The target is acyl carrier protein from Streptomyces.

Target sequence: MAHAQHSPETVRTWLITCFAGHVRLPAQEIDPVRPFSDYGLNSVGSVGLAADIEDHCGVVVTADEMWDHPSVDALGLLIARKLADTPAGALDSAN

Starting binder: SSIYRYAKRALEDIKANVKDPRAFKPIMMMVDVVLYFGDKELIELFIDVLEKHIEFLKEEGDEEAEEDTEEVEKALKRFKKLA

Modelled complex:
């Protein structure tokens, strides 16, 4: 059985954990629809988050895209969309 | 470092779109990022971005562009002292 490292669900779960680290909160306290700025993410933190995304899944998120997708749910959907536009992004059993 | 490479690329992308009033906000947000790294290369790149945006804003000439110019010129003076 093949492993899907970058499904929409695994991206969302990873992103919650990553963002929680940047704002020093438990992952359970992150509301996926709430803007990152409500948790105090500043410009350096935003750049750090975008760099972590690129390191984790190879997806480049521009500064404009960070502003246009300012929550876990919004950003997670953008990342998943970019991954699907990269060749062979389908889950093993859920093409 | 990957955060540094991202910051440098972000500035280069801003520079490519610097002739647009929408560049003001991302430019000003990068002030703290460039200060965070503090290296000459990133500072010199940011100075170039600031100078080019000021040129654009002065060509626009409206009241909002004049206000933005004042803020960008203040940042430029600060970073030129660091270069």
């Amino acid at each position: 059985m093949a492993h899907a490292q970058h499904s929409p669900e695994t991206v969302r779960t990873w992103l919650i954990t990553c963002f929680a680290g940047h704002v020093r909160l438990p992952a359970q306290e992150i509301d996926p629809v709430r803007p990152f700025s409500d948790y105090g993410l500043n410009s350096v933190g935003s750049v750090g988050l975008a760099a972590d995304i690129e390191d984790h899944c190879g997806v480049v998120v521009t500064a404009d895209e960070m502003w246009d997708h300012p929550s876990v749910d919004a950003l997670g959907l953008l990342i998943a969309r970019k991954l699907a536009d990269t060749p062979a992004g389908a889950l093993d059993s859920a093409n | 470092s990957s955060i540094y490479r991202y910051a440098k690329r972000a500035l280069e992308d801003i520079k490519a779109n610097v002739k647009d009033p929408r560049a003001f906000k991302p430019i000003m947000m990068m002030v703290d990022v460039v200060l965070y790294f503090g290296d000459k290369e990133l500072i010199e790149l940011f100075i170039d971005v600031l100078e080019k945006h000021i040129e654009f804003l002065k060509e626009e000439g409206d009241e909002e562009a004049e206000e933005d110019t004042e803020e960008v010129e203040k940042a430029l003076k600060r970073f030129k002292k660091l270069a």

All structures and changes in binding described here are computed predictions, not measurements.

## Trial 1: R9K/K25N/M30F

R9K/K25N/M30F probably improves binding. On binder helix 2, K25 and M30 make no steady contact, whereas N25 rests against target W67 and F30 against target V47 and A63. On helix 1, R9 forms a salt bridge with target E54, while K9 only grazes E54 and V60. The added packing may outweigh the weakened charge pair, though no single mutation can take the credit. All three enter the baseline, the best design so far.

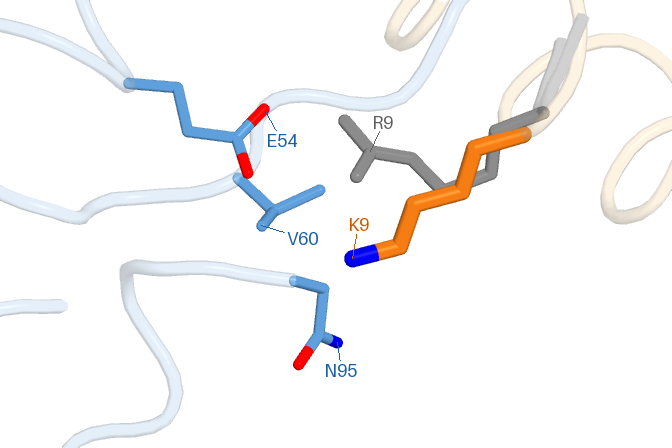
R9K beside target E54, V60 and N95, with the old side chain gray, the new one orange and target residues blue. Here and below, any dashes link polar atoms that lie close in one sampled model; the discussion ignores those that don't recur across predictions.

## Trial 2: Y6R/Y36D

As far as predicted binding goes, Y6R/Y36D is highly detrimental. In the baseline, Y6 on binder helix 1 lies against target V47, A50, A51 and V61 and hydrogen-bonds to the V61 backbone, while Y36 on helix 2 covers target V44. The variant cannot be placed reliably on the target. Charged side chains are plausibly poor substitutes for aromatic rings on these nonpolar surfaces, and both tyrosines stay.

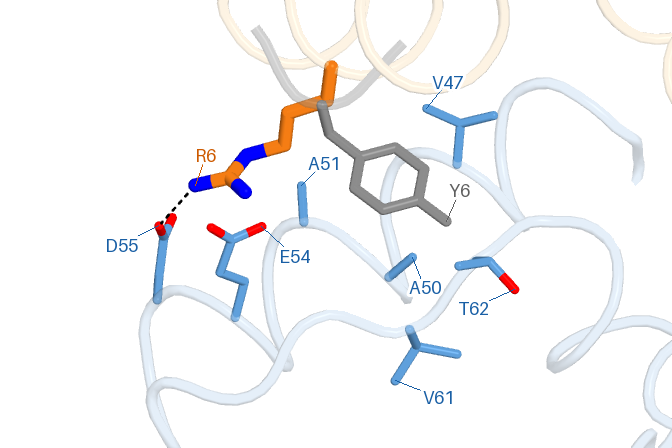
Y6R among target residues including V47, A50, A51 and V61.

## Trial 3: Y6Q/Y36R

The modelled outcome of Y6Q/Y36R is a large loss in target engagement. The same tyrosine contacts are at stake, and again no dependable binding mode emerges. Glutamine is neutral and can hydrogen-bond, but lacks the broad face of a ring. Lost packing could explain both trials, although neither separates position 6 from position 36. The baseline stands.

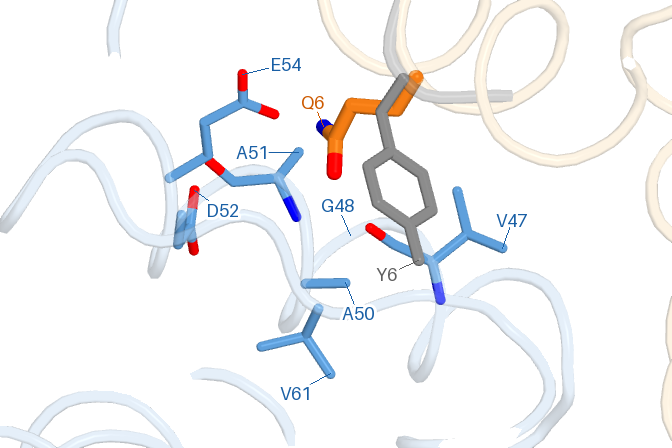
Y6Q laid onto the baseline pose, near target V47, A50, A51 and V61.

## Trial 4: V33A

Relative to the baseline, V33A sharply lowers predicted affinity. V33 on binder helix 2 nestles against target S43, V44 and V47, and with alanine there the complex becomes uncertain. Because this mutation comes alone, it suggests that the branched valine fills a space that a lone methyl group cannot. Valine is retained.

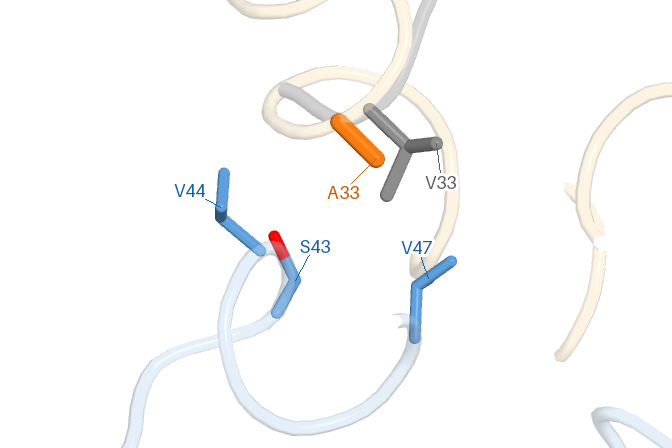
V33A facing target S43, V44 and V47.

## Trial 5: M29T

M29T likely makes a much poorer binder than the baseline and is dropped. M29 on binder helix 2 hydrogen-bonds to target S43 through its backbone, and the variant has no trustworthy placement. Threonine has the same backbone groups, so that contact alone does not explain the loss. Its beta-branched side chain is less suited to a helix and may disturb the local geometry.

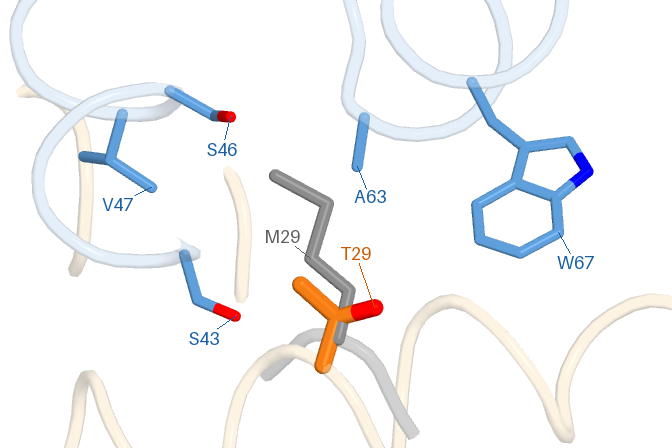
M29T near target S43, S46, V47, A63 and W67.

## Trial 6: R5L/N25M/M29Y

R5L/N25M/M29Y probably impairs binding severely. Binder R5, on helix 1, has no steady contact in this baseline, while N25 meets target W67 and the M29 backbone bonds to target S43. The variant yields no reliable complex. Another loss on replacing M29 fits a preference for methionine, but the other mutations could also contribute. None is kept.

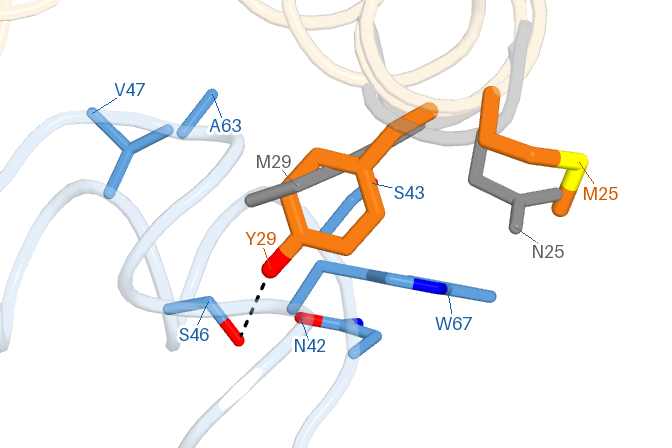
M29Y and N25M near target residues including S43, V47 and W67.

## Trial 7: D13H/F30M

For binding the target, D13H/F30M is predicted to be neutral. On binder helix 1, H13 leans on target T62 as D13 does. On helix 2, M30 only brushes target V47, giving up the packing of F30 against V47 and A63. Either the phenyl ring matters less than its contacts suggest, or histidine compensates for it. The baseline is unchanged.

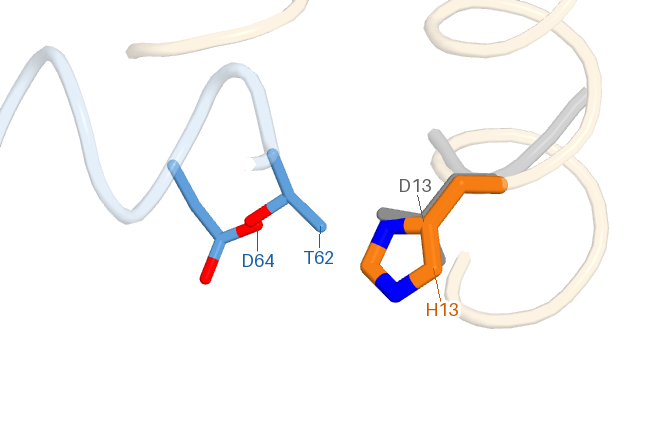
D13H beside target T62 and D64.

## Trial 8: A7S/D13N

The computed outcome of A7S/D13N is improved engagement of the target. Both sites are on binder helix 1. S7 just skims target V47, as A7 does, and N13 touches target T62 more lightly than D13, so the contacts do not explain the gain. Removing a negative charge near target D64 may help, although D13H also removes it and brings no gain alongside F30M. Both mutations join the baseline.

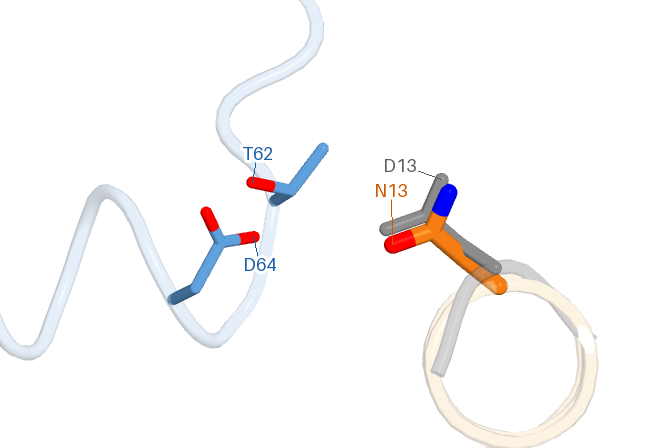
D13N beside target T62 and D64.

## Trial 9: I14V/D32V/Y36W

Against the new baseline, I14V/D32V/Y36W greatly lowers expected affinity. I14 on binder helix 1 contacts target A63. On helix 2, D32 grazes target S43 and V44, and Y36 covers V44. The variant's position on the target is unresolved. A shorter residue at 14, a beta-branched one at 32 or a bulkier ring at 36 could each spoil the fit, and all are discarded.

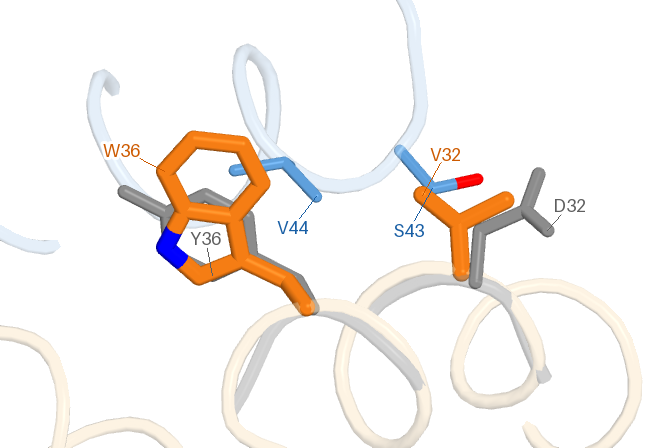
Y36W and D32V laid onto the baseline pose, beside target S43 and V44.

## Trial 10: A23M

A23M likely gives a better binder than the baseline. A23 on binder helix 2 makes no steady contact, whereas M23 lies against target D64. The longer, flexible side chain appears to reach surface that alanine cannot, extending the interface without needing a complementary charge. The gain belongs to this mutation alone, and it is carried forward.

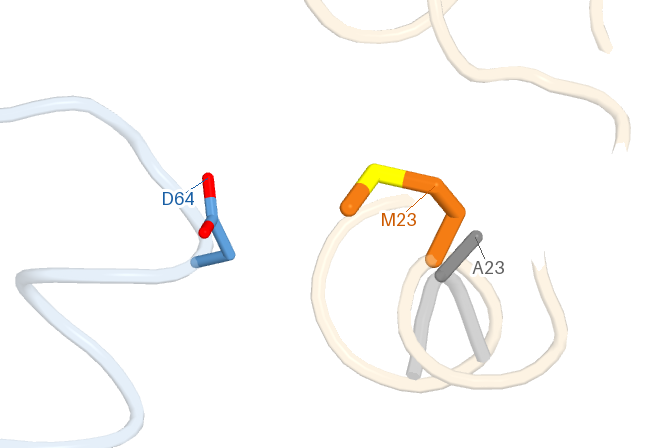
A23M next to target D64.

## Trial 11: R5K/P26E/Y36E

R5K/P26E/Y36E probably weakens binding a great deal. Binder R5 now forms a salt bridge with target D55, which K5 does not keep. On helix 2, P26 sits against target A63 and D64, while E26 still contacts A63 and hydrogen-bonds to both backbones. E36 scarcely reaches target V44, which Y36 covers.

Elsewhere, binder M29 gains contact with target S46 but loses its bond to S43, and binder Y6 and M23 lose their packing on target V61 and D64, respectively. The new hydrogen bonds seem unable to offset these losses, and added negative charge may be unwelcome on an acidic target. The baseline holds.

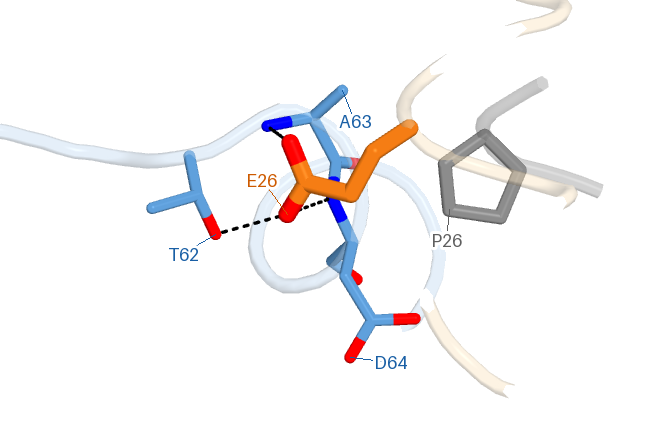
P26E beside target T62, A63 and D64.

## Trial 12: Y6F/K9I/V33Q

In terms of modelled binding, Y6F/K9I/V33Q is strongly detrimental and is not kept. No convincing complex emerges, and each mutation has a plausible cost. Binder F6 lacks the hydroxyl available for bonding to the target V61 backbone, I9 cannot make the salt bridge that K9 now forms with target E54, and Q33 puts a polar amide where valine meets target S43, V44 and V47. Their effects cannot be separated.

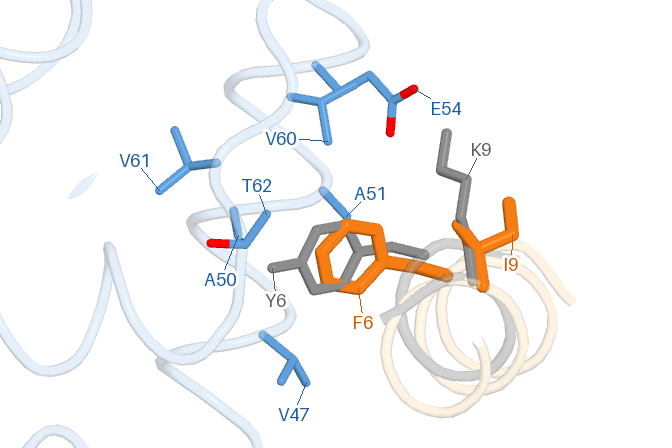
Y6F and K9I laid onto the baseline pose, near target V47, E54 and V61.

## Trial 13: R5M/K9E/N25G

The predicted result of R5M/K9E/N25G is a large loss of engagement. It replaces the binder residues that pair with target D55 and E54 and removes the side chain resting on target W67. The variant cannot be positioned with confidence, so repulsion between binder E9 and target E54 is only an inference, as is a loosening of helix 2 by glycine. The baseline stays.

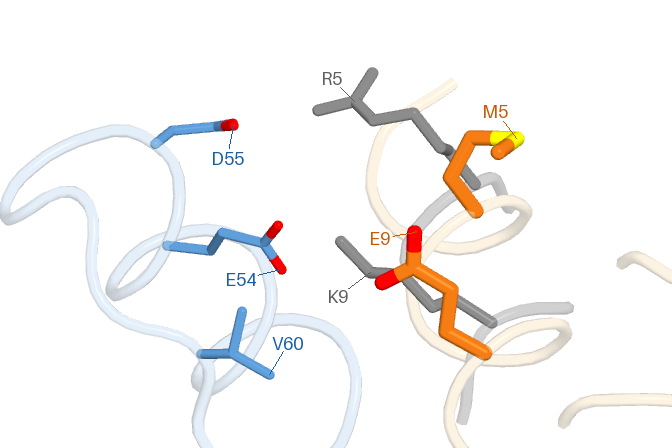
K9E and R5M near target E54, D55 and V60.

## Trial 14: K9S/M23S/V33A

Compared with the baseline, K9S/M23S/V33A steeply lowers computed affinity and is set aside. It shortens the binder side chains that meet target E54, D64 and the S43, V44 and V47 patch, leaving no reliable binding mode. V33A alone causes a large loss in trial 4 and may suffice here, so little can be concluded about either serine.

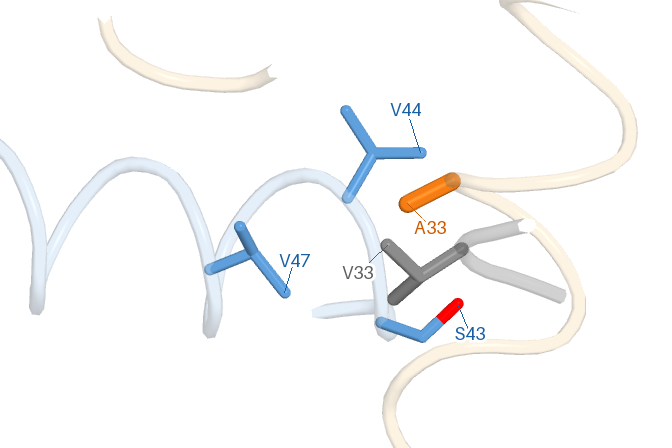
V33A opposite target S43, V44 and V47.

## Trial 15: S7G

S7G likely yields a poorer binder than the baseline. Serine and glycine at this site on binder helix 1 both merely skim target V47, so the contacts offer no explanation. Glycine's flexibility may destabilize the helix right beside binder Y6. Serine remains.

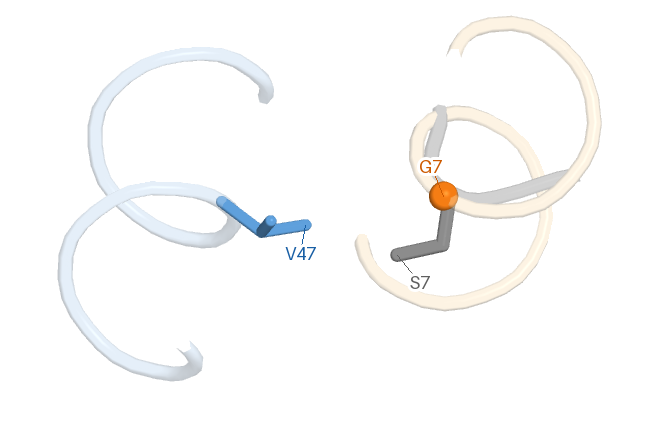
S7G near target V47.

## Trial 16: R22K

R22K probably makes no difference to binding. R22 on binder helix 2 has no steady partner, while K22 forms a salt bridge with target D64. Such a pair may gain little once the cost of shedding water and fixing a flexible side chain is paid. The baseline keeps arginine.

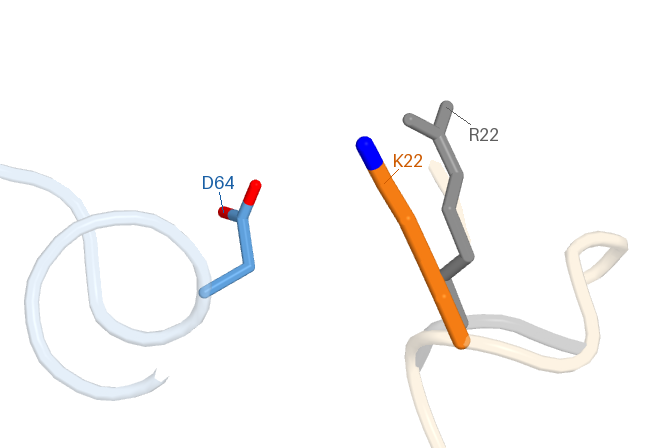
R22K beside target D64.

## Trial 17: S2I/D32N

As far as expected binding goes, S2I/D32N is very harmful. At the start of binder helix 1, S2 hydrogen-bonds to target D55, whereas I2 rests on target A51. N32 grazes target S43 and V44 just as D32 does. Elsewhere, binder F30 regains contact with target A63, and binder V33 loses contact with target S43. The missing hydrogen bond is a plausible cause, but D32N cannot be ruled out. Neither is adopted.

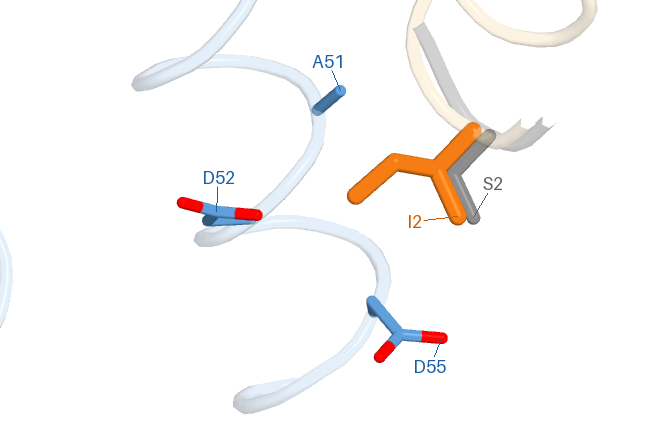
S2I near target A51, D52 and D55.

## Trial 18: I14P/F30W/D32Y

The modelled outcome of I14P/F30W/D32Y is a major loss of engagement, and the binder sits differently on the target. I14 and F30 contact target A63 and V47, respectively, but P14 and W30 make no steady contact. Y32 meets target L77, A80 and R81 instead of the S43 and V44 that D32 skims. Proline may distort helix 1, and the larger rings may not fit the original site. The baseline is retained.

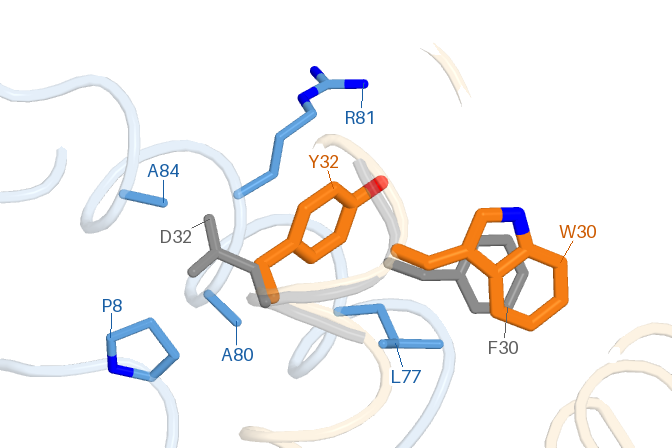
D32Y and F30W, with the old binder laid onto the new pose, near target L77, A80 and R81.

## Trial 19: R22K/K80R

R22K/K80R keeps predicted affinity about at baseline. Binder K22 again gains a salt bridge with target D64, while position 80 on binder helix 4 makes no steady contact with either side chain. This agrees with trial 16, where the extra charge pair brings no clear benefit. Neither mutation is carried forward.

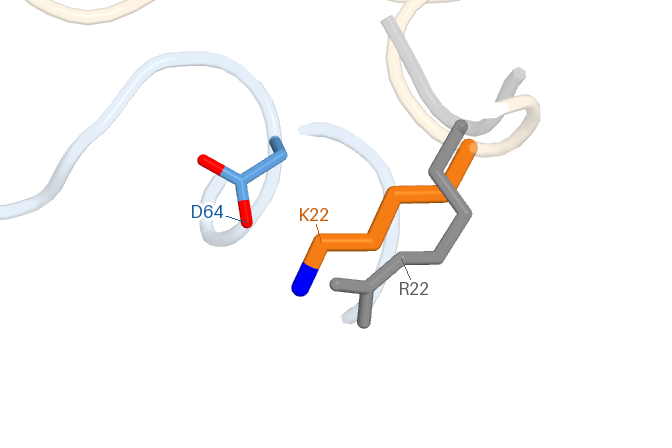
R22K next to target D64.

## The final design

The best design is the baseline set in trial 10, which carries A7S/R9K/D13N/A23M/K25N/M30F. It is predicted to bind far better than the starting binder, and its interface is modelled with confidence.

Final binder: SSIYRYSKKALENIKANVKDPRMFNPIMMFVDVVLYFGDKELIELFIDVLEKHIEFLKEEGDEEAEEDTEEVEKALKRFKKLA

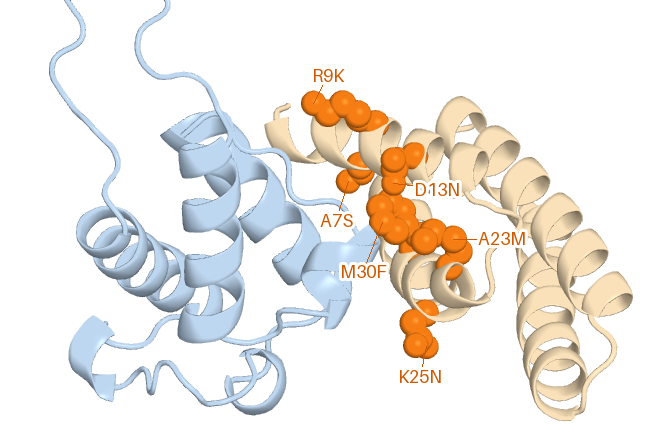
The final complex, with the target pale blue, the binder pale orange and side chains that differ from the start as orange spheres.

## What this target wants

The predictions favor close nonpolar packing around target V44 and V47, supplied by binder I3, Y6, F30, V33 and Y36. Y6 also hydrogen-bonds to the target V61 backbone. Single mutations support valine over alanine at 33, and methionine over threonine at 29, whose backbone bonds to target S43. Every replacement of Y6 or Y36 fares badly, though always alongside other mutations, while position 30 appears more tolerant.

Around that core, the favored binder offers polar partners to the target's acidic side chains: S2 and R5 for target D55, and K9 for target E54. Binder I14, M23, N25 and P26 cover target A63, D64 and W67, and the longer side chain at 23 is the one gain traced to a single mutation. Binder S7 and N13 are favored as a pair, for reasons the contacts leave open.

The predictions argue against shrinking V33 or putting glycine at 7. With less certainty, they also disfavor polar replacements for the tyrosines, new acidic residues at the interface and proline at 14. They favor preserving the packed core and its polar partners over adding contacts, since a new salt bridge or hydrogen bond does not by itself improve predicted binding.